# Mutating a nanobody against a pyridoxamine 5'-phosphate oxidase family protein

The target was a pyridoxamine 5'-phosphate oxidase family protein from *Lactobacillus intestinalis*.

Target sequence: MRKEIPVLTDDLIKEKFLDIIVASFQTMIFATIDDNNHGHSNAADIELRDGEKLVFSTIVNGAFYNRLKKHPYISITGLKGDKTMNSLAFTVNGKVKEVDSSYLNKIYETHPEMKDIDATDPDSSKDTLRPFAIEPIDGQVYY

Starting nanobody, numbered sequentially along the chain: DVQLVESGGGLVQPGGSLRLSCAASESNFSKYPWAWYRQGPGEQRELVAVIHRGGATQYADSVKGRFTISRDNAKNMVYLLMSNLRPEDTAVYYCNRILGKPWGQGTQVTVSS

Backbone model:
Amino acid sequence: MRKEIPVLTDDLIKEKFLDIIVASFQTMIFATIDDNNHGHSNAADIELRDGEKLVFSTIVNGAFYNRLKKHPYISITGLKGDKTMNSLAFTVNGKVKEVDSSYLNKIYETHPEMKDIDATDPDSSKDTLRPFAIEPIDGQVYY
Amino acid sequence: DVQLVESGGGLVQPGGSLRLSCAASESNFSKYPWAWYRQGPGEQRELVAVIHRGGATQYADSVKGRFTISRDNAKNMVYLLMSNLRPEDTAVYYCNRILGKPWGQGTQVTVSS
Repeated sequence: MRKEIPVLTDDLIKEKFLDIIVASFQTMIFATIDDNNHGHSNAADIELRDGEKLVFSTIVNGAFYNRLKKHPYISITGLKGDKTMNSLAFTVNGKVKEVDSSYLNKIYETHPEMKDIDATDPDSSKDTLRPFAIEPIDGQVYY
Repeated sequence: DVQLVESGGGLVQPGGSLRLSCAASESNFSKYPWAWYRQGPGEQRELVAVIHRGGATQYADSVKGRFTISRDNAKNMVYLLMSNLRPEDTAVYYCNRILGKPWGQGTQVTVSS
């Protein structure tokens, strides 16, 4: 078993690590907890790097969204490889926060009108994606 | 402009299954997340399933475990496999990219005995 434990306190290592995550491991497994301290696993895509943050989005009408809002400390895991010794794995422990919906425009490089979410419509109940930013706390890379 | 053609709806008994299809005329199809929405009589359109660019899927709680969204980037197609259908699933179903305009005509799903 190969083990490599990079420290995310060095700015250069942190910078390279986050770029590798976005480039190599777009779909990740997110570990979250519920109100009973039970763990849950969900797949989500890391869509964008914004400075030291990783950005993803999720549907607002789901248990995953609610767990992120109430229990914002998470772990994400990616695995890349062909099931041989040429596998690359990583984990990141981080804190999430919901960010402004303009981050969806940054992810998709579009300037959509918010036509299905009209701020002047008091009955707007449109479900949509909500973007979150992950601030990494620490992480590990395995070969 | 994106053109969207939904199909595969119909009348089905409770507990039945349907597979919806969405053909999209979008040159950057693979760069967007795609979603299915539904709108029941007198209701607002609601997001029920999304498939992200990397293939991760997410579902509204009301359909989780019963519906499966998928995509075929080579054919510019989005699918919704609906199983164990219930009367409350009766709606017009629409596909779109997230934040997308305009909407297609949708495909009617009616679950009734």

All structures and binding changes were computed predictions, not measurements.

## 1. R53Y, T57Y and Q58M

The starting nanobody served as the baseline. In its CDR2, R53 formed a salt bridge with target E47, T57 grazed target A43, and Q58 hydrogen-bonded to target T58 and I59. Predicted affinity after these mutations turned out far lower. No reliable pose emerged, possibly because two polar anchors were removed together.

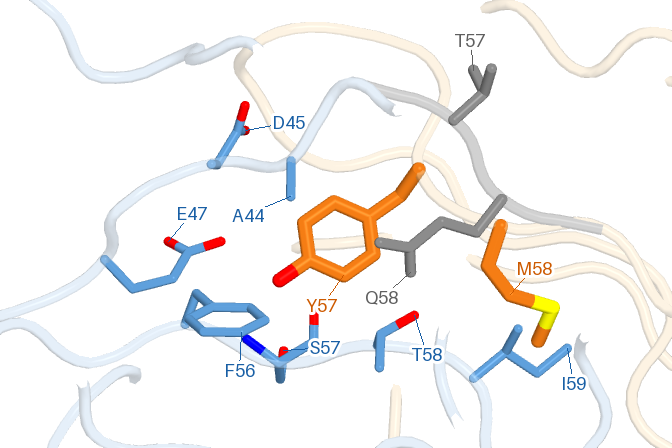
Q58M and T57Y overlaid on the baseline pose near target S57, T58 and I59, with old side chains gray, new ones orange and target residues blue. These views use one predicted model apiece and draw its polar contacts as dashes; some don't hold up in repeat predictions, and the text doesn't count them.

## 2. G55T, Q58N and L99Y

Binder G55 brushed target T27 and D45, Q58 bonded to target T58, and L99 in CDR3 rested against target L104. The mutations made for a much worse predicted binder, with no dependable pose. Asparagine may have been too short to keep glutamine's bonds.

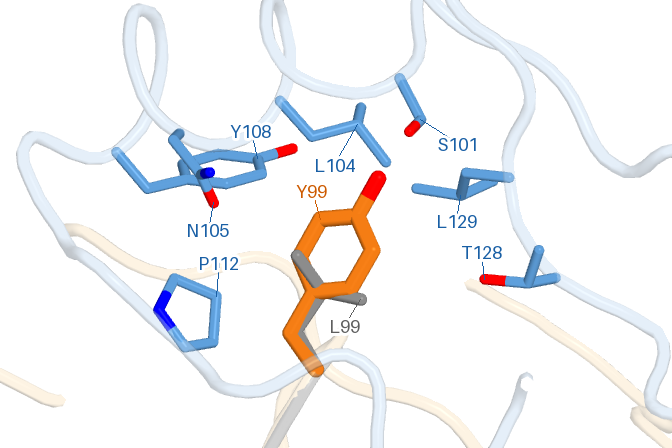
L99Y overlaid on the baseline pose near target L104, N105 and Y108.

## 3. H52F, Q58E and L99G

In CDR2, H52 lay against target D45 and L129, while Q58 bonded to target T58 and I59. Binder L99 contacted target L104. The prediction was that these mutations strengthened binding, and the candidate became the baseline.

F52 and E58 kept their predecessors' contacts, whereas G99 only grazed target A119. Phenylalanine may have suited the target's nonpolar L129, and glycine may have freed CDR3, but neither effect was isolated.

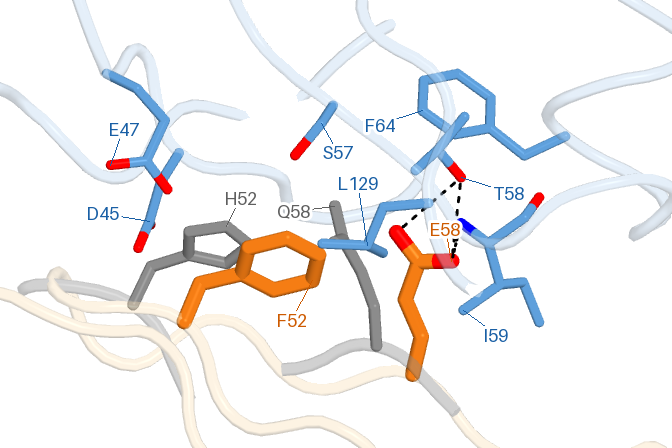
Q58E and H52F beside target D45, T58, I59 and L129.

## 4. F52K and G99R

Binder F52 leaned on target D45 and L129, and G99 lay near target A119. The computed verdict was a large loss. The candidate could not be placed reliably, perhaps because two long, charged side chains were hard to accommodate.

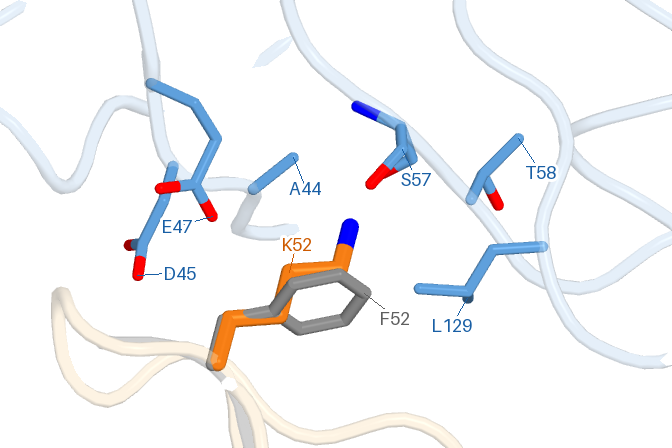
F52K superimposed on the baseline pose near target D45, E47 and L129.

## 5. Y32W and G55D

In this baseline, Y32 in CDR1 contacted target M114, and G55 skimmed target T27 and D45. The predicted consequence for complex formation was a large loss. W32 reached target Y108, M114 and I117, but D55 sat near target D45. Repulsion between the carboxylates may have outweighed the broader packing.

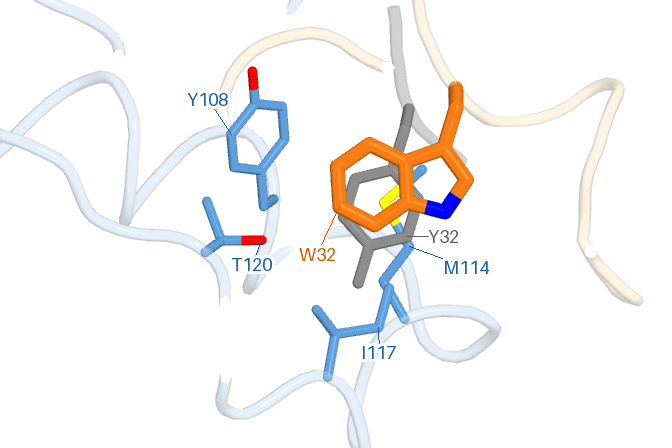
Y32W among target Y108, M114 and I117.

## 6. I98V and G100Y

In CDR3, I98 packed against target Y108 and L129, while G100 had no lasting contact. Predicted affinity turned out far higher, and this candidate became the baseline.

V98 nestled against target S125, T128 and L129, while Y100 only brushed target I117, D118 and S124. Binder V50 gained packing with target L129, and R53 with target Y108, although F52 lost target D45. The pair plausibly let the whole interface settle differently.

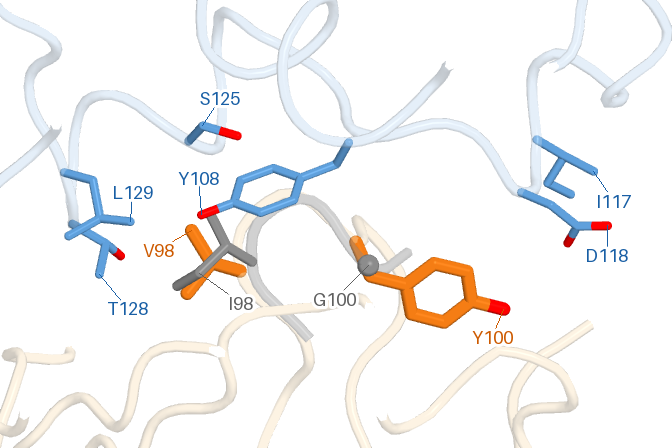
I98V and G100Y with target I117, D118, S125, T128 and L129.

## 7. V98T and G99D

Binder V98 sat against target S125, T128 and L129, and the G99 backbone now hydrogen-bonded to target D121 and S124. The mutations made for a far worse predicted binder, without a credible pose. Threonine may have been too polar beside target L129, and aspartate may have repelled target D121.

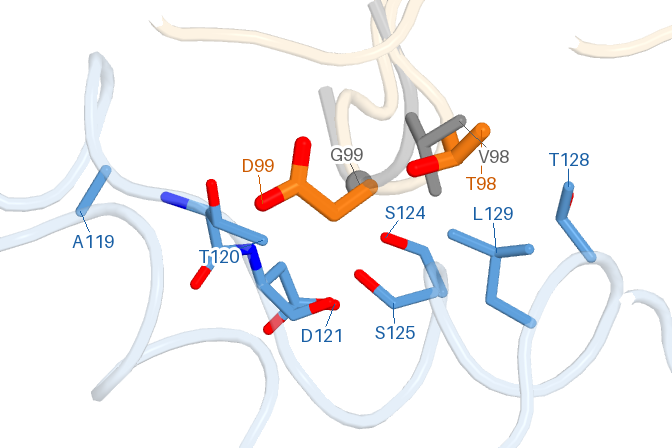
G99D and V98T overlaid on the baseline pose near target D121, S124 and L129.

## 8. G99V and K101R

Binder G99 bonded to target D121 and S124 through its backbone, and K101 lay against target D121. These mutations were expected to weaken binding greatly. No trustworthy pose emerged, but branched valine could have disfavored the loop shape that glycine allowed.

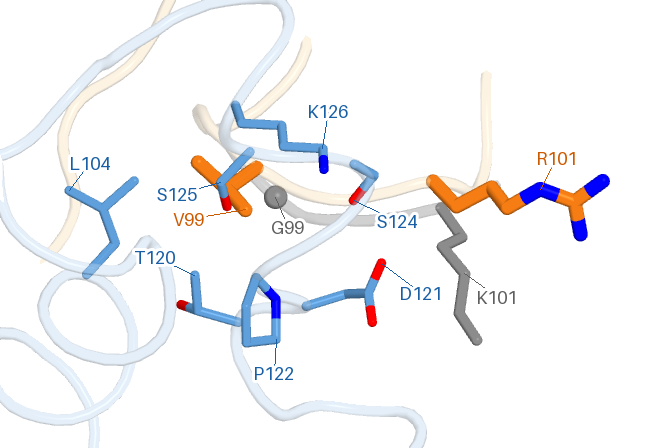
G99V and K101R superimposed on the baseline pose near target D121, P122 and S124.

## 9. R97H and Y100M

In CDR3, R97 hydrogen-bonded to the backbone of target D118, a residue Y100 also grazed. The computed verdict was a heavy loss.

Neither new residue held a steady contact. Binder W103 gained a bond to target D123, but framework Y37 lost its bond to target T128. Histidine probably lacked arginine's reach.

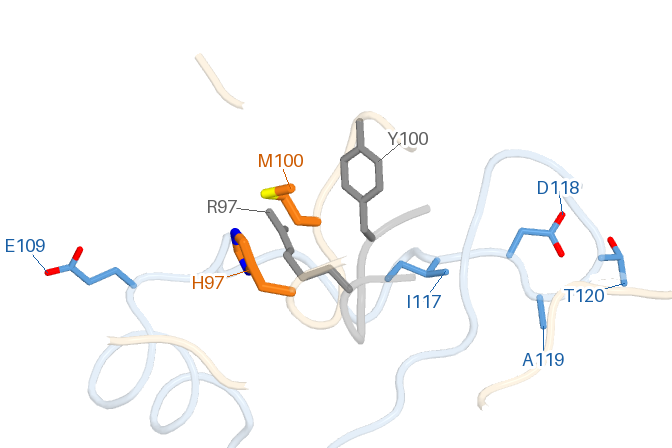
R97H and Y100M near target I117, D118 and A119.

## 10. G55F and A56R

In CDR2, G55 skimmed target D45, and A56 fitted against target A43 and A44. The modelled consequence for binding was a loss.

R56 kept that packing and added a salt bridge to target D45, while F55 found no steady partner. However, the pose shifted, separating V50 from target L129 and F52 from target S57. The added bulk may have cost more than the new bonds repaid.

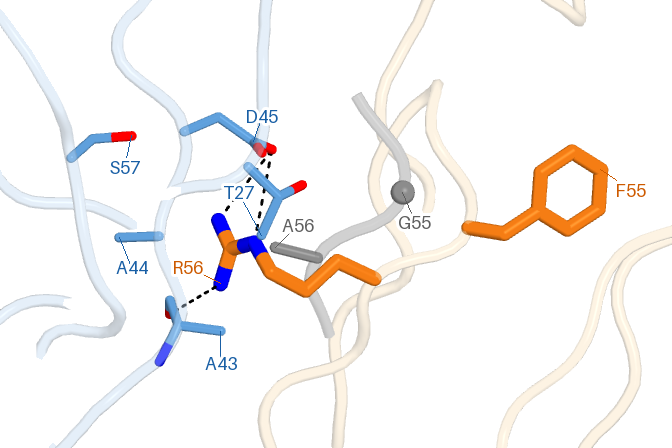
A56R and G55F beside target A43, A44 and D45.

## 11. P33K, G54A and V98I

Binder P33 touched target Y108 and L129, the G54 backbone bonded to target T27 and D45, and V98 also met target L129. Predicted affinity turned out far lower, with no reliable pose. Earlier baselines had accommodated I98, so the likelier causes were a charge in the nonpolar patch or a methyl group crowding the CDR2 turn.

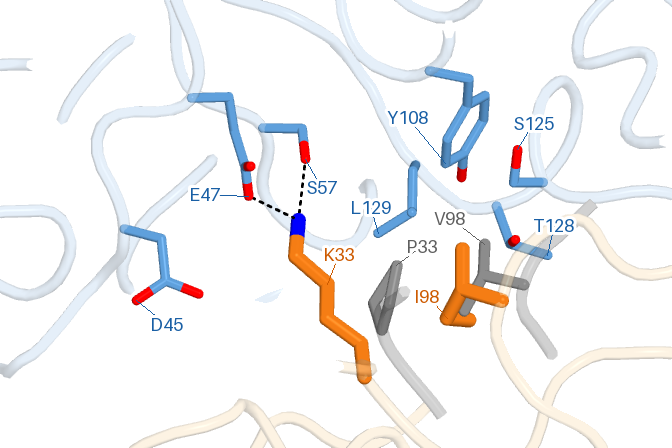
V98I and P33K with target Y108, T128 and L129.

## 12. N28M and F52Q

In CDR1, N28 had no stable contact, while F52 in CDR2 rested on target S57 and L129. The mutations made for an essentially unchanged predicted binder, and the baseline was kept.

M28 reached target H111, and Q52 hydrogen-bonded to the side chain and backbone of target S57. These gains may have offset the lost ring packing.

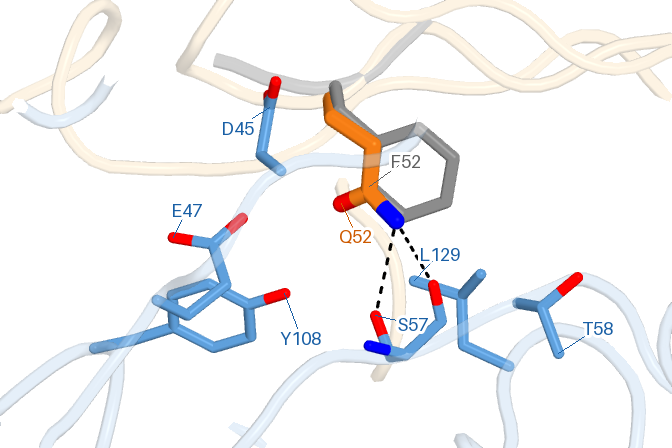
F52Q beside target S57, T58 and L129.

## 13. Y32R and Y100R

Binder Y32 packed against target Y108, and Y100 lightly met target I117, D118 and S124. The prediction was that the two arginines weakened binding.

R100 lay against target I117, but R32 only grazed its neighbors. Binder R53 lost target Y108, and R97 its bond to target D118. Looser packing around target Y108 may have contributed.

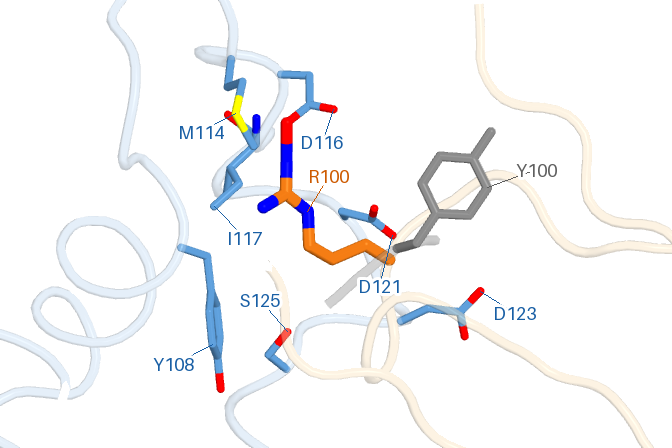
Y100R near target D116, I117 and D121.

## 14. Y32E, V50L and E58F

Binder Y32 contacted target Y108, V50 met target I59 and L129, and E58 bonded to target T58 and I59. The computed verdict was a large loss. The pose was uncertain, but phenylalanine could not supply glutamate's side-chain hydrogen bonds, and the other mutations may have disturbed packing.

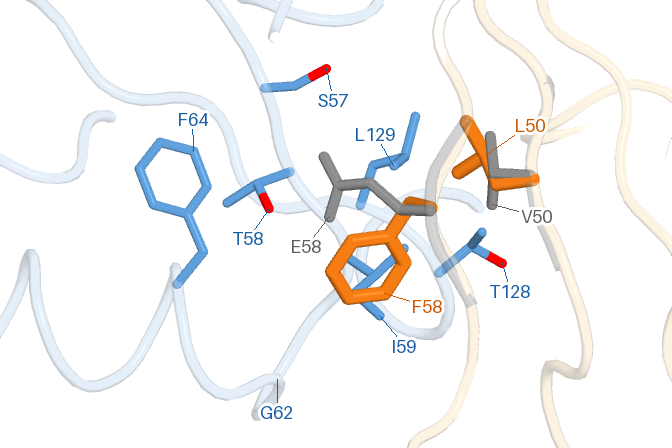
E58F and V50L overlaid on the baseline pose near target T58, I59 and L129.

## 15. G54L and E58M

Binder G54 bonded to target T27 and D45, and E58 to target T58 and I59. The predicted consequence for complex formation was a severe loss, leaving no convincing pose. Leucine may have crowded the turn while methionine removed a polar anchor.

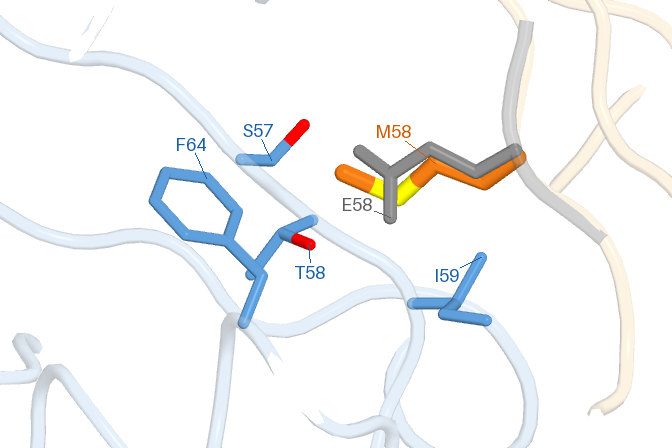
E58M superimposed on the baseline pose near target T58, I59 and F64.

## 16. R53N, R97H and K101N

Binder R53, R97 and K101 contacted target E47, D118 and D121, respectively. Predicted affinity turned out much lower, and the candidate could not be placed with confidence. Shorter, largely neutral side chains probably complemented this acidic surface poorly.

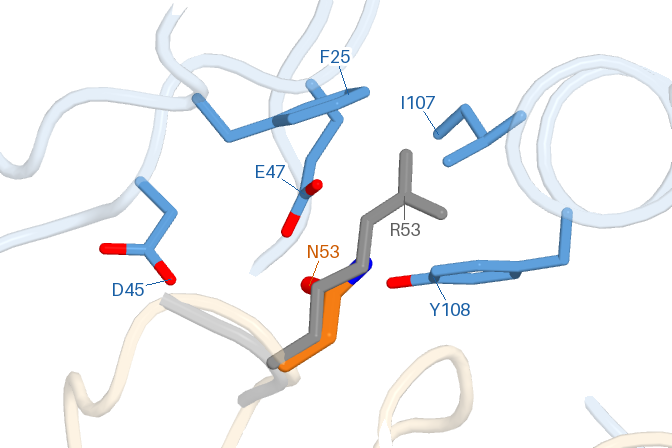
R53N overlaid on the baseline pose near target E47, I107 and Y108.

## 17. P33M, F52K and Y100G

Binder P33 lay against target Y108 and L129, F52 against target S57 and L129, and Y100 loosely beside target I117, D118 and S124. The mutations made for a far worse predicted binder.

M33 kept proline's partners, and G100 grazed target S124. K52 bonded to target S57 and formed a salt bridge with target E47, while R53 lost its own. Lysine may thus have displaced an existing anchor.

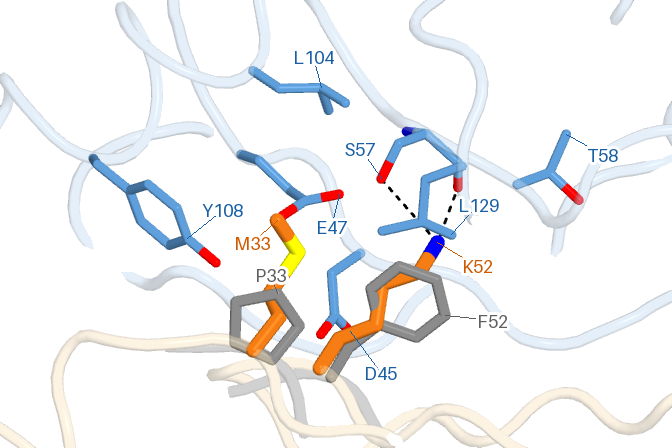
F52K and P33M among target E47, S57, Y108 and L129.

## The resulting design

Candidate 6 was best overall, with far better predicted binding than the start. It carried H52F, Q58E, I98V, L99G and G100Y.

Final sequence: DVQLVESGGGLVQPGGSLRLSCAASESNFSKYPWAWYRQGPGEQRELVAVIFRGGATEYADSVKGRFTISRDNAKNMVYLLMSNLRPEDTAVYYCNRVGYKPWGQGTQVTVSS

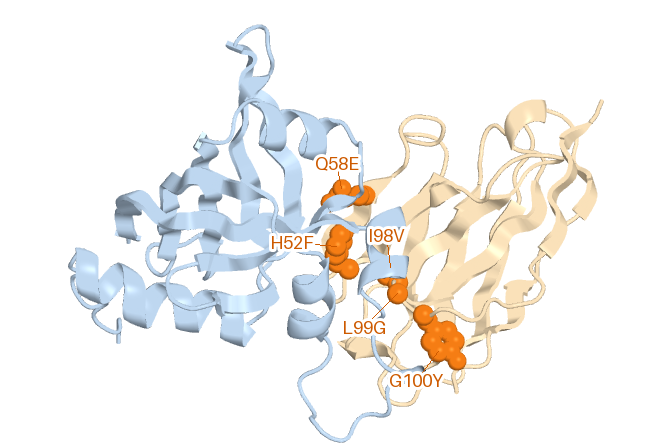
The final complex, with the target pale blue, the binder pale orange and the mutated side chains as orange spheres.

## What the target wanted

The predictions favored nonpolar packing around target I59, Y108 and L129, supplied by binder Y32, P33, L47, V50, F52 and V98. Position 52 also tolerated glutamine, at least alongside N28M. Valine at 98 and tyrosine at 100 were favored as a pair.

Around this patch, they favored long basic side chains at binder positions 53, 97 and 101, and glutamate or glutamine at 58 for hydrogen bonding to target T58 and I59. Glycine suited binder positions 54 and 99, where the backbone made the bonds.

They disfavored candidates that added bulk at binder positions 54–56, replaced G99, or placed acids beside target D45 or D121. New salt bridges did not rescue candidates that lost established contacts. Because every candidate combined mutations, these preferences for individual positions remained inferences.